Interviewer: What surface of the target does the binder cover?

Designer: A long, largely helical stretch of heat shock factor-binding protein 1 isoform X1, from Condylostylus longicornis, with hydrophobic side chains flanked by polar ones. A 91-residue minibinder lays two helices along it. Every structure and binding effect here is computed, not measured.

Interviewer: The target sequence is: MTDLKSEIGDSDLEQNYSLTSNNPDPKNMQELTIYSNNNLQVQNLLQNVQDKFQSMSDQIISRIDDMGTRIDDLEKSIADLMNQAGVEGPEK

The starting binder is: NLIKDQINQLLTAYKKTVKRVKDFEKDVFRRLKKIIDAGNGSDDVGSKIILSVKLAEAADVLDELDDLKAEMGDDIDEMKAYIKKLKAQLN

Modelled complex:
Amino acid sequence: MTDLKSEIGDSDLEQNYSLTSNNPDPKNMQELTIYSNNNLQVQNLLQNVQDKFQSMSDQIISRIDDMGTRIDDLEKSIADLMNQAGVEGPEK
Amino acid sequence: NLIKDQINQLLTAYKKTVKRVKDFEKDVFRRLKKIIDAGNGSDDVGSKIILSVKLAEAADVLDELDDLKAEMGDDIDEMKAYIKKLKAQLN
């Protein structure tokens, strides 16, 4: 007879649940009780919206930085060309 | 004088690309600041709902950034190819 109780993972379920980033770890069973409260569900939704906006803002900033880097690389290429041609340096 | 004229055309295209990116950057930061300020009004559910409505505007900004990045990338690649051609004429 094979007993898989030790593999059921009650602690594994808690570990997996505590590994999720948007589940603060005050107690998983208390968290489940709180989630039955409609008011707390609305507050969690609003926090998720704020987190999503922050993530999108970070992506926007990163893509602007990428565009700036590509423009800086092109400026260097133009300056190198002008030096080889004996012309004035690039305008700023 | 031919190479100087070709370099001046290249510089004009470069300045135009820089201006497009700088103008778009200013618009993006202005739009993001408005969204953040709207979400900071009161700490109630109404203020948070207003922020969720503004998520669509942030997604629109990301789409506009992707379009600009693609157009800028094509323009930069064309200018790099033109630079390589002009360097070959100097040799």
């Amino acid at each position: 007879m094979t007993d898989l109780k030790s593999e059921i993972g009650d602690s594994d379920l808690e570990q997996n649940y505590s590994l999720t980033s948007n589940n603060p770890d005050p107690k998983n069973m208390q968290e489940l009780t709180i989630y039955s409260n409609n008011n707390l569900q609305v507050q969690n939704l609003l926090q998720n919206v704020q987190d999503k906006f922050q993530s999108m803002s970070d992506q926007i900033i990163s893509r602007i930085d990428d565009m700036g880097t590509r423009i800086d690389d092109l400026e260097k290429s133009i300056a190198d060309l002008m030096n080889q041609a004996g012309v004035e340096g690039p305008e700023k | 004088n031919l190479i100087k004229d070709q370099i001046n055309q290249l510089l004009t295209a470069y300045k135009k690309t820089v201006k497009r990116v700088k103008d778009f950057e200013k618009d993006v930061f202005r739009r993001l600041k408005k969204i953040i300020d709207a979400g900071n009004g009161s700490d109630d559910v109404g203020s948070k709902i207003i922020l969720s409505v503004k998520l669509a505007e942030a997604a629109d900004v990301l789409d506009e950034l992707d379009d600009l990045k693609a157009e800028m990338g094509d323009d930069i690649d064309e200018m790099k190819a033109y630079i390589k051609k002009l360097k070959a004429q100097l040799n």

Each round alters the current lead, the best design so far. After the substitution L51F, how well does it bind?

Designer: Probably better than before. In the second helix, Leu51 meets target Val49 and Gln50, while phenylalanine meets Gln50 and Phe53, plausibly benefiting from an aromatic partner. Binder Lys80 also gains a salt bridge to target Asp73. This becomes the current lead.

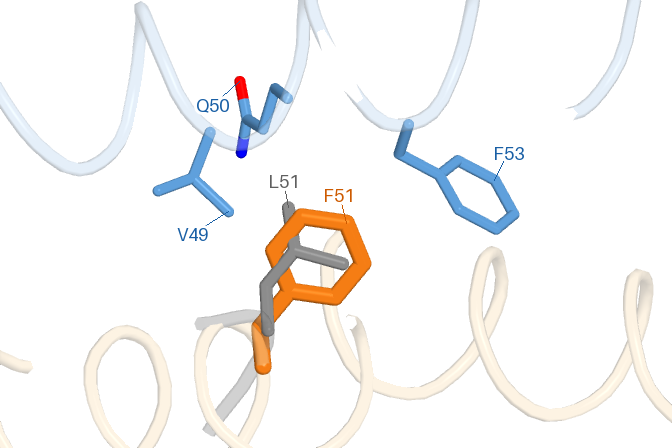
L51F beside target Val49, Gln50 and Phe53, with the old side chain gray, the new one orange and target residues blue. These views use one predicted model apiece and draw its polar contacts as dashes; the discussion ignores those that don't recur across predictions.

Interviewer: How does K48V compare with that lead?

Designer: Its predicted affinity matches closely. Both side chains rest against target Leu46, suggesting that this contact needs only hydrocarbon, which lysine's stem also supplies. The lead keeps Lys48.

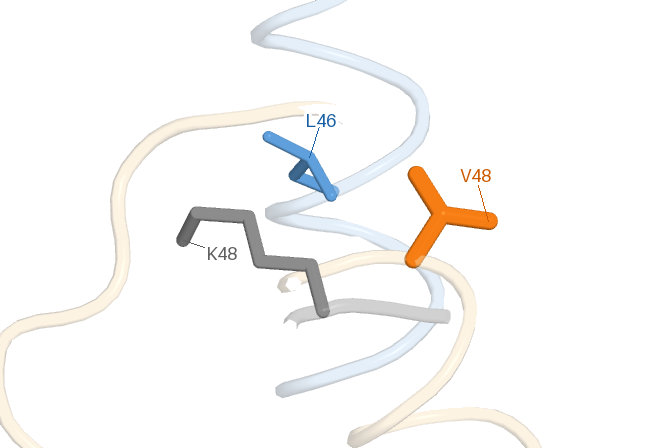
K48V beside target Leu46.

Interviewer: Would binding be better or worse after V45Q?

Designer: Worse, the prediction says. Val45 only grazes target Val42, and the polar glutamine finds no steady partner. The salt bridge from binder Lys69 to target Asp66 also disappears, so the effect may be indirect. Valine stays.

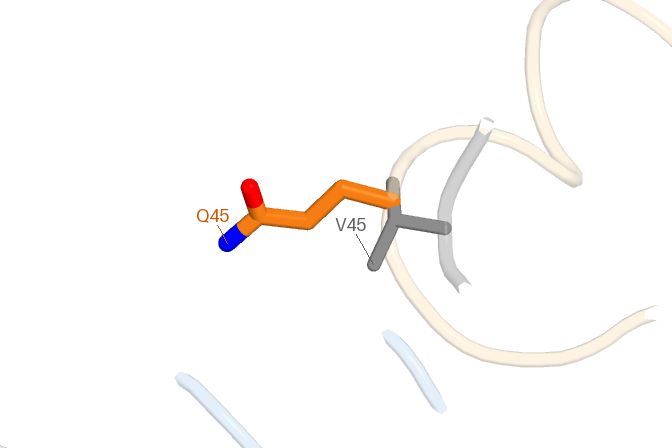
V45Q, with no target residue close enough to draw.

Interviewer: Is A58R/L65Y/N91P expected to enhance or reduce affinity?

Designer: To reduce it sharply, leaving no reliable bound arrangement. In the lead, Ala58 sits against target Phe53, Leu65 touches target Ile60, Arg63, Ile64 and Met67, and Asn91 has no steady partner. Larger side chains could crowd the first two sites, but the causes are inseparable.

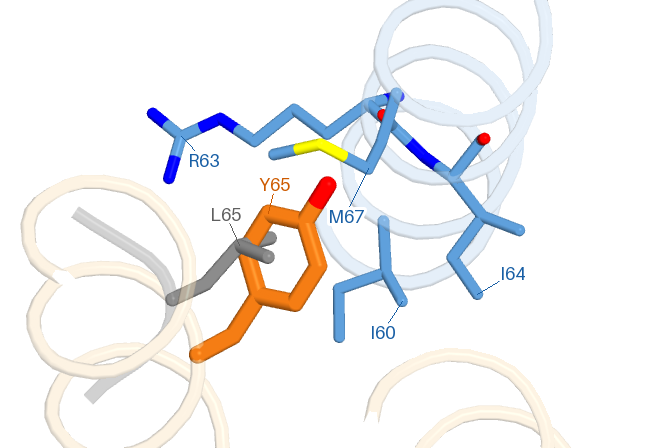
L65Y with target Ile60, Arg63, Ile64 and Met67.

Interviewer: Does R31H/L32Y/S52F/D66W cost any binding?

Designer: Yes, a great deal is predicted lost, and the binder cannot be placed confidently. Arg31 has no regular partner, but Leu32 covers target Phe53 and Ile60, Ser52 touches target Val49, and binder Asp66 pairs with target Arg63. Added bulk and the lost salt bridge are both suspects.

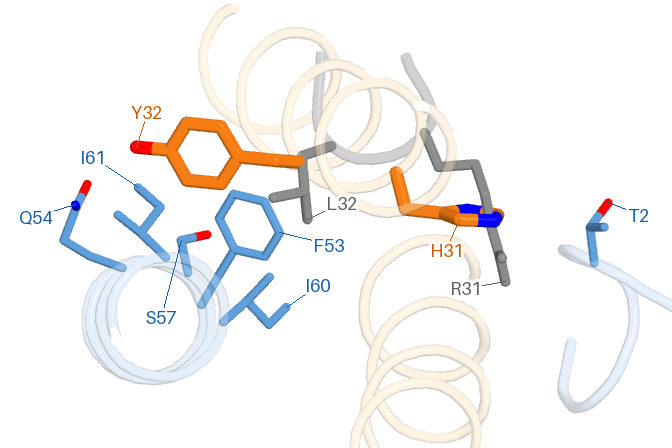
L32Y and R31H overlaid on the lead's pose, near target Phe53, Ser57 and Ile60.

Interviewer: How well does it bind after R31E/K48E/V61L/L86F?

Designer: Probably far less well, with no dependable docking. The first two substitutions reverse charges. The others enlarge Val61, against target Ile60, and Leu86, against target Leu81. Either repulsion from this acidic target or crowding might be responsible.

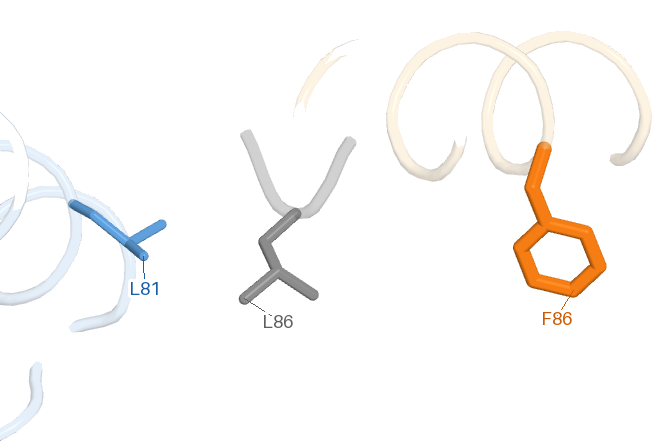
L86F overlaid on the lead's pose, beside target Leu81.

Interviewer: Where does D60E stand against the current lead?

Designer: About level in predicted affinity. Neither acid makes steady target contact from this second-helix position, so the extra length seems immaterial. The lead is unchanged.

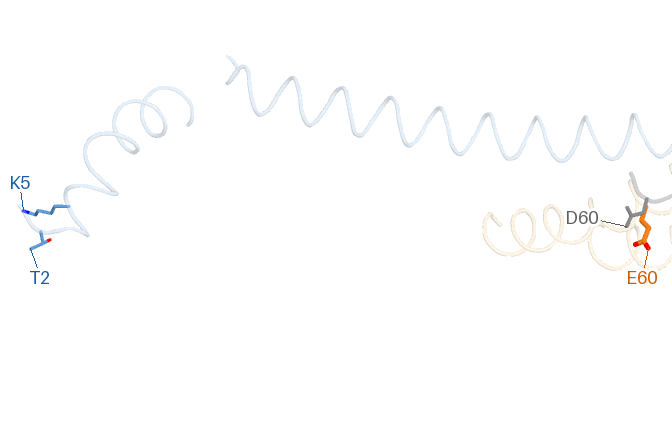
D60E with target Thr2 and Lys5.

Interviewer: Better or worse after L10Q?

Designer: Much worse, apparently, and no convincing complex emerges. Leu10, in the first helix, lies against target Ile78. Glutamine would put a polar amide on that greasy surface, so I infer that leucine's hydrophobic fit matters.

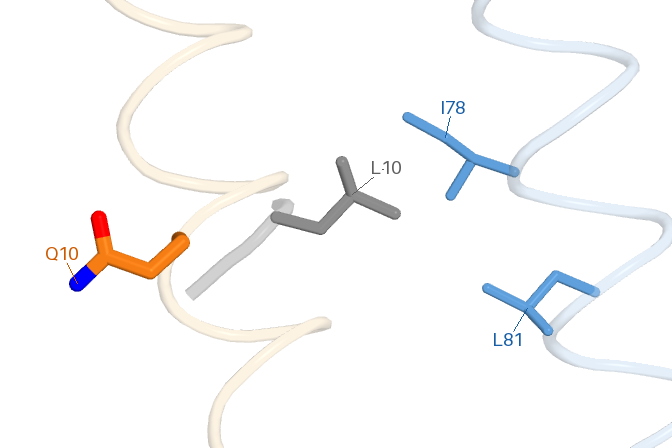
L10Q overlaid on the lead's pose, near target Ile78 and Leu81.

Interviewer: Should M79L/L86I/K87S raise or lower affinity?

Designer: It is expected to lower it greatly, leaving the binder's placement uncertain. Met79 normally meets target Leu74, and Leu86 meets target Leu81. Lys87 lies along target Leu81 and Gln84 and pairs with Asp80. Serine lacks that reach and charge, though the reshaped hydrophobic residues may contribute too.

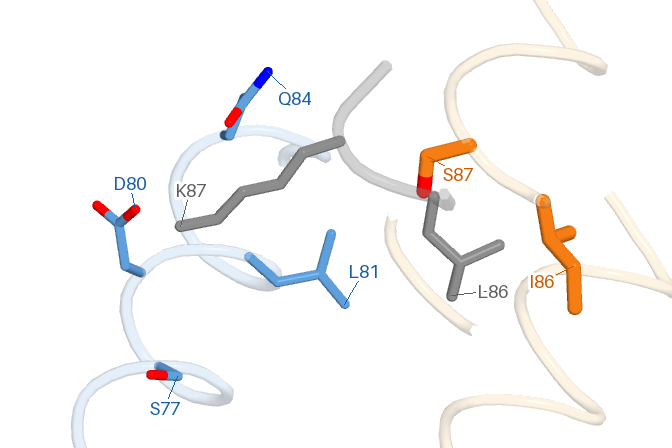
K87S and L86I overlaid on the lead's pose, near target Asp80, Leu81 and Gln84.

Interviewer: Is there a cost to L65Y alone?

Designer: Yes, predicted binding drops. Tyrosine keeps target Arg63 and Ile64 and hydrogen-bonds to the latter's backbone, but loses Ile60 and Met67. Binder Lys69 also loses its salt bridge. The ring may be too bulky here, although the drop is smaller than with A58R and N91P added. Leucine stays.

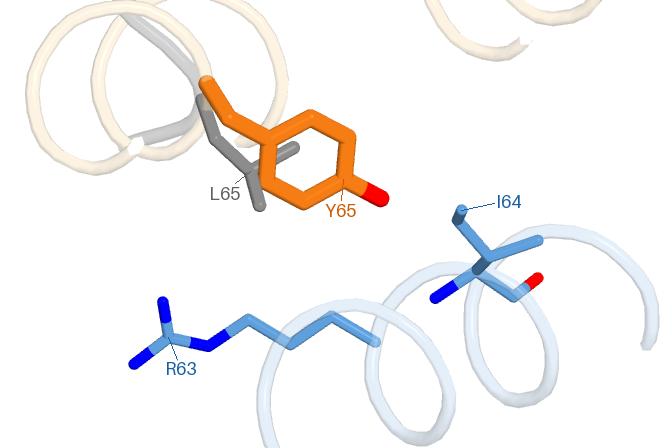
L65Y beside target Arg63 and Ile64.

Interviewer: How does the binder fare after L10F/I49H/A59D?

Designer: Probably far worse, with no trustworthy pose. Ile49 and Ala59 only brush target Leu46 and Met56, respectively, and both become more polar. Phenylalanine keeps position 10 hydrophobic but may fit target Ile78 poorly. None can be blamed individually.

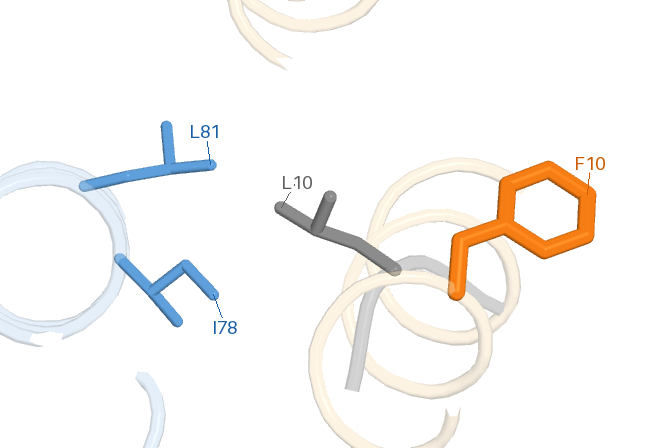
L10F overlaid on the lead's pose, near target Ile78 and Leu81.

Interviewer: How does E57Q compare?

Designer: It falls short of the lead in the prediction. Neither side chain steadily touches the target, yet binder Leu32 and Phe51 both lose target Phe53. Local contacts don't explain why removing this charge matters. Glu57 stays.

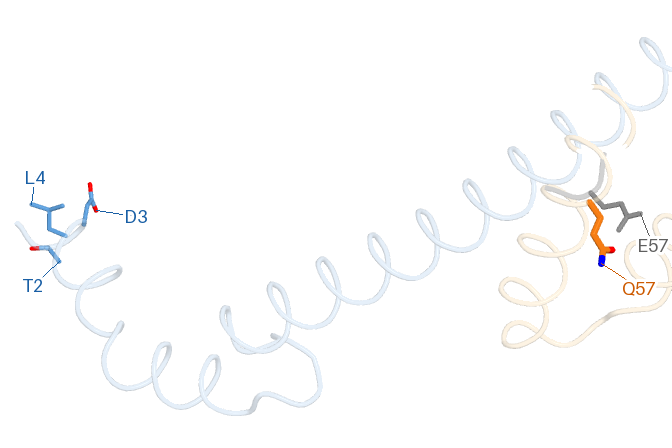
E57Q with target Thr2, Asp3 and Leu4.

Interviewer: Would S52I/D66E/K87L bind better or worse?

Designer: Far worse, as modelled, without a credible complex. Isoleucine adds bulk beside target Val49, glutamate lengthens the acid paired with target Arg63, and leucine removes the charge facing target Asp80. Disturbed salt bridges are one possible explanation.

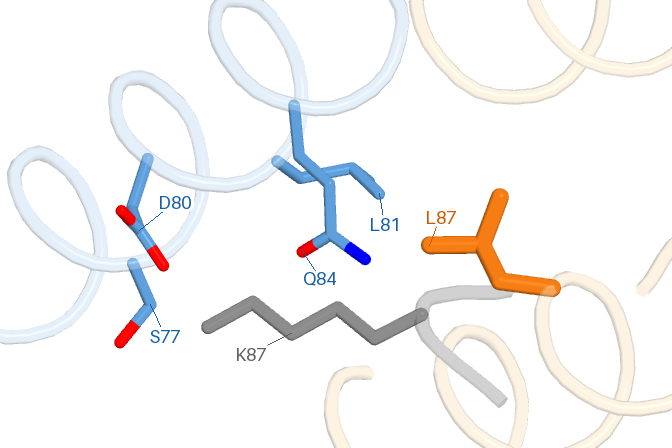
K87L overlaid on the lead's pose, near target Asp80, Leu81 and Gln84.

Interviewer: Is L11E/A58M/L68Y/K87Y likely to enhance or reduce affinity?

Designer: A steep reduction is expected, and the pose becomes unreliable. Leu11, which touches target Met82 and Pro90, turns charged. Ala58 and Leu68 grow beside target Phe53 and Met67, respectively, and Lys87 again loses its charge. Any of these could hurt.

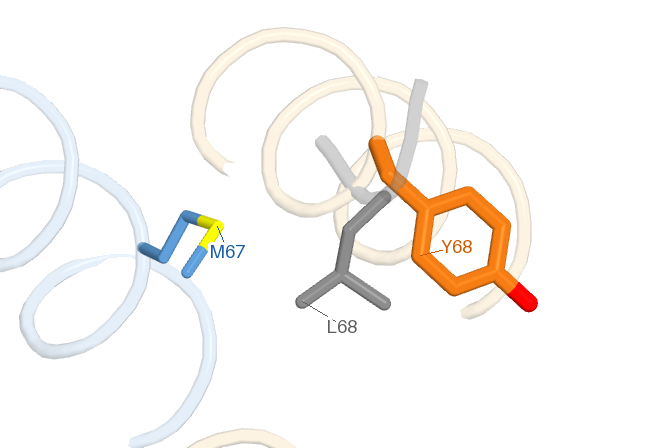
L68Y overlaid on the lead's pose, beside target Met67.

Interviewer: Does K15L/L32M/E57H/L65Y sacrifice binding?

Designer: Yes, according to the prediction. Position 15 loses its faint touch on target Pro90 and Glu91, while 57 still has no steady partner. Met32 keeps target Phe53 and Ile60 and adds Ser57, but Tyr65 holds only target Arg63, including a backbone hydrogen bond. L65Y is unfavorable alone and may contribute here. The lead stands.

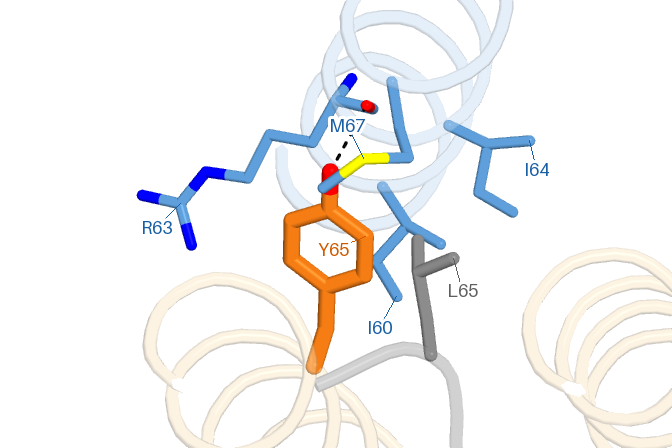
L65Y with target Ile60, Arg63, Ile64 and Met67.

Interviewer: How well does it bind after I7L?

Designer: Probably less well. Both isomers touch target Leu81, Met82 and Val87 from the first helix, so the contacts don't explain it. Isoleucine's branching may simply fit better, and it stays.

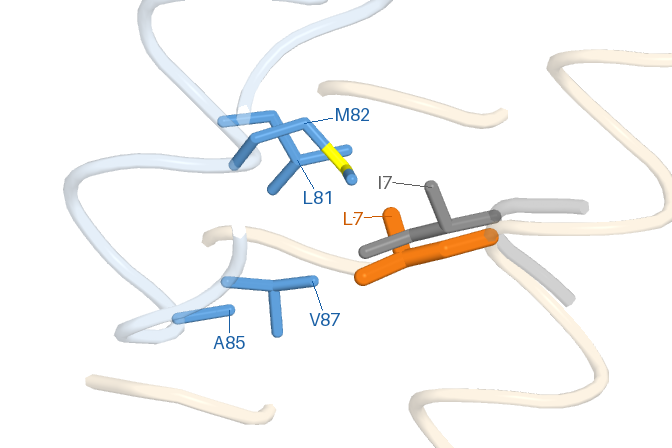
I7L among target Leu81, Met82, Ala85 and Val87.

Interviewer: How does Y14M/S52A/D77N measure up?

Designer: Its predicted affinity is below the lead's. Methionine keeps Tyr14's contacts with target Leu74, Glu75 and Ile78 but misses Ile71. Ala52 still touches target Val49, while Asn77 trades a salt bridge with target Arg70 for a hydrogen bond. The lost ring or lost charge could matter, and none is kept.

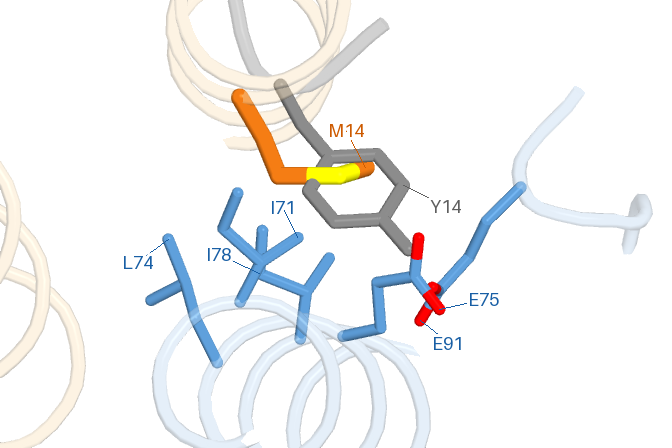
Y14M with target Ile71, Leu74, Glu75 and Ile78.

Interviewer: Better or worse after V28A/L32E/M72V/K80E?

Designer: Better, the prediction says. Ala28 gives up target Ile64 and barely reaches Ile60. Glu32 exchanges packing on target Phe53 and Ile60 for a hydrogen bond to Ser57. Val72 keeps target Met67 but releases Ile71, which binder Ile76 picks up. Glu80 loses the salt bridge to target Asp73 and skims Leu74. These contacts, mostly losses, don't explain the gain, but all four substitutions enter the current lead.

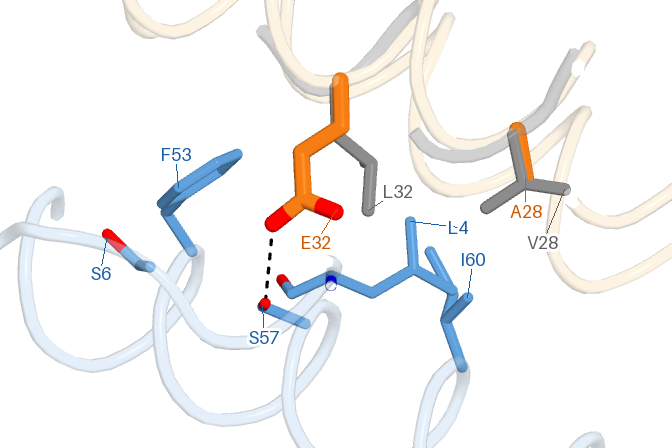
L32E and V28A near target Phe53, Ser57 and Ile60.

Interviewer: Is E32L/L65A/I83V expected to enhance or reduce affinity?

Designer: To enhance it. Restored Leu32 drops the hydrogen bond and regains target Phe53 and Ile60. Ala65 retains only target Arg63, and Val83 keeps target Ser77 and Leu81 but releases Ile78. Meanwhile binder Tyr14 and Val18 gain target Ile71, and binder Phe24 gains target Ile64. Smaller side chains may let the first helix settle closer, though no substitution earns individual credit. All three are kept.

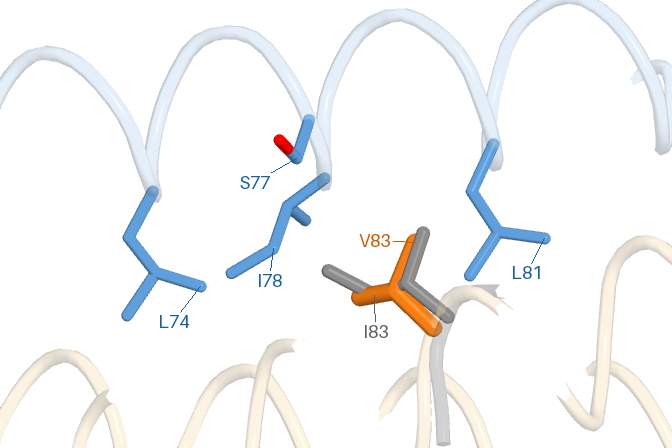
I83V with target Leu74, Ser77, Ile78 and Leu81.

Interviewer: Which design comes out best overall?

Designer: That one, carrying V28A/L51F/L65A/M72V/K80E/I83V relative to the start. It has a confidently modelled interface and is predicted to bind far better than the starting binder.

Its sequence is: NLIKDQINQLLTAYKKTVKRVKDFEKDAFRRLKKIIDAGNGSDDVGSKIIFSVKLAEAADVLDEADDLKAEVGDDIDEMEAYVKKLKAQLN

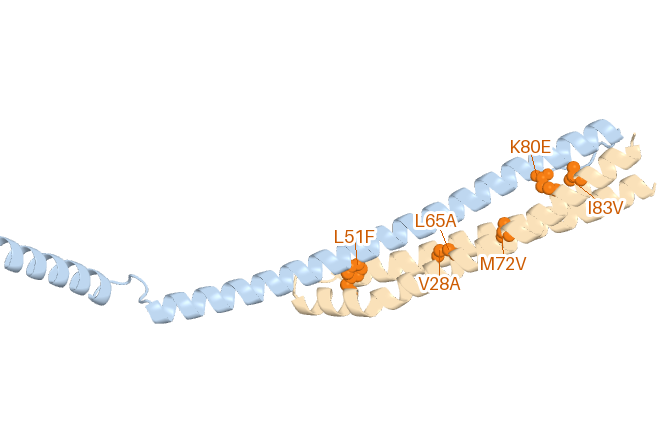
The final complex, with the target pale blue, the binder pale orange and side chains that differ from the start as orange spheres.

Interviewer: What does this target want from a binder?

Designer: The predictions favor a continuous hydrophobic face. At one end, binder Phe51, Leu32, Leu55 and Ala58 surround target Phe53. In the middle, binder Val61 and Leu62 cover target Ile60, while binder Phe24 meets target Ile64. Farther along, binder Ile7, Leu10, Leu11 and Tyr14 cover the stripe from target Ile71 to Met82. Single substitutions support phenylalanine at 51, isoleucine at 7 and leucine at 10 most directly.

Along the edges, the favored design pairs binder Asp66 with target Arg63, binder Lys69 with target Asp66, binder Asp77 with target Arg70, and binder Lys87 with target Asp80. It has smaller side chains at binder positions 28, 65, 72 and 83, though that evidence comes from combinations.

The predictions argue against glutamine at binder positions 10, 45 or 57 and tyrosine at 65. Enlarging Ala58 or replacing Lys87 also looks risky, but neither is tested alone.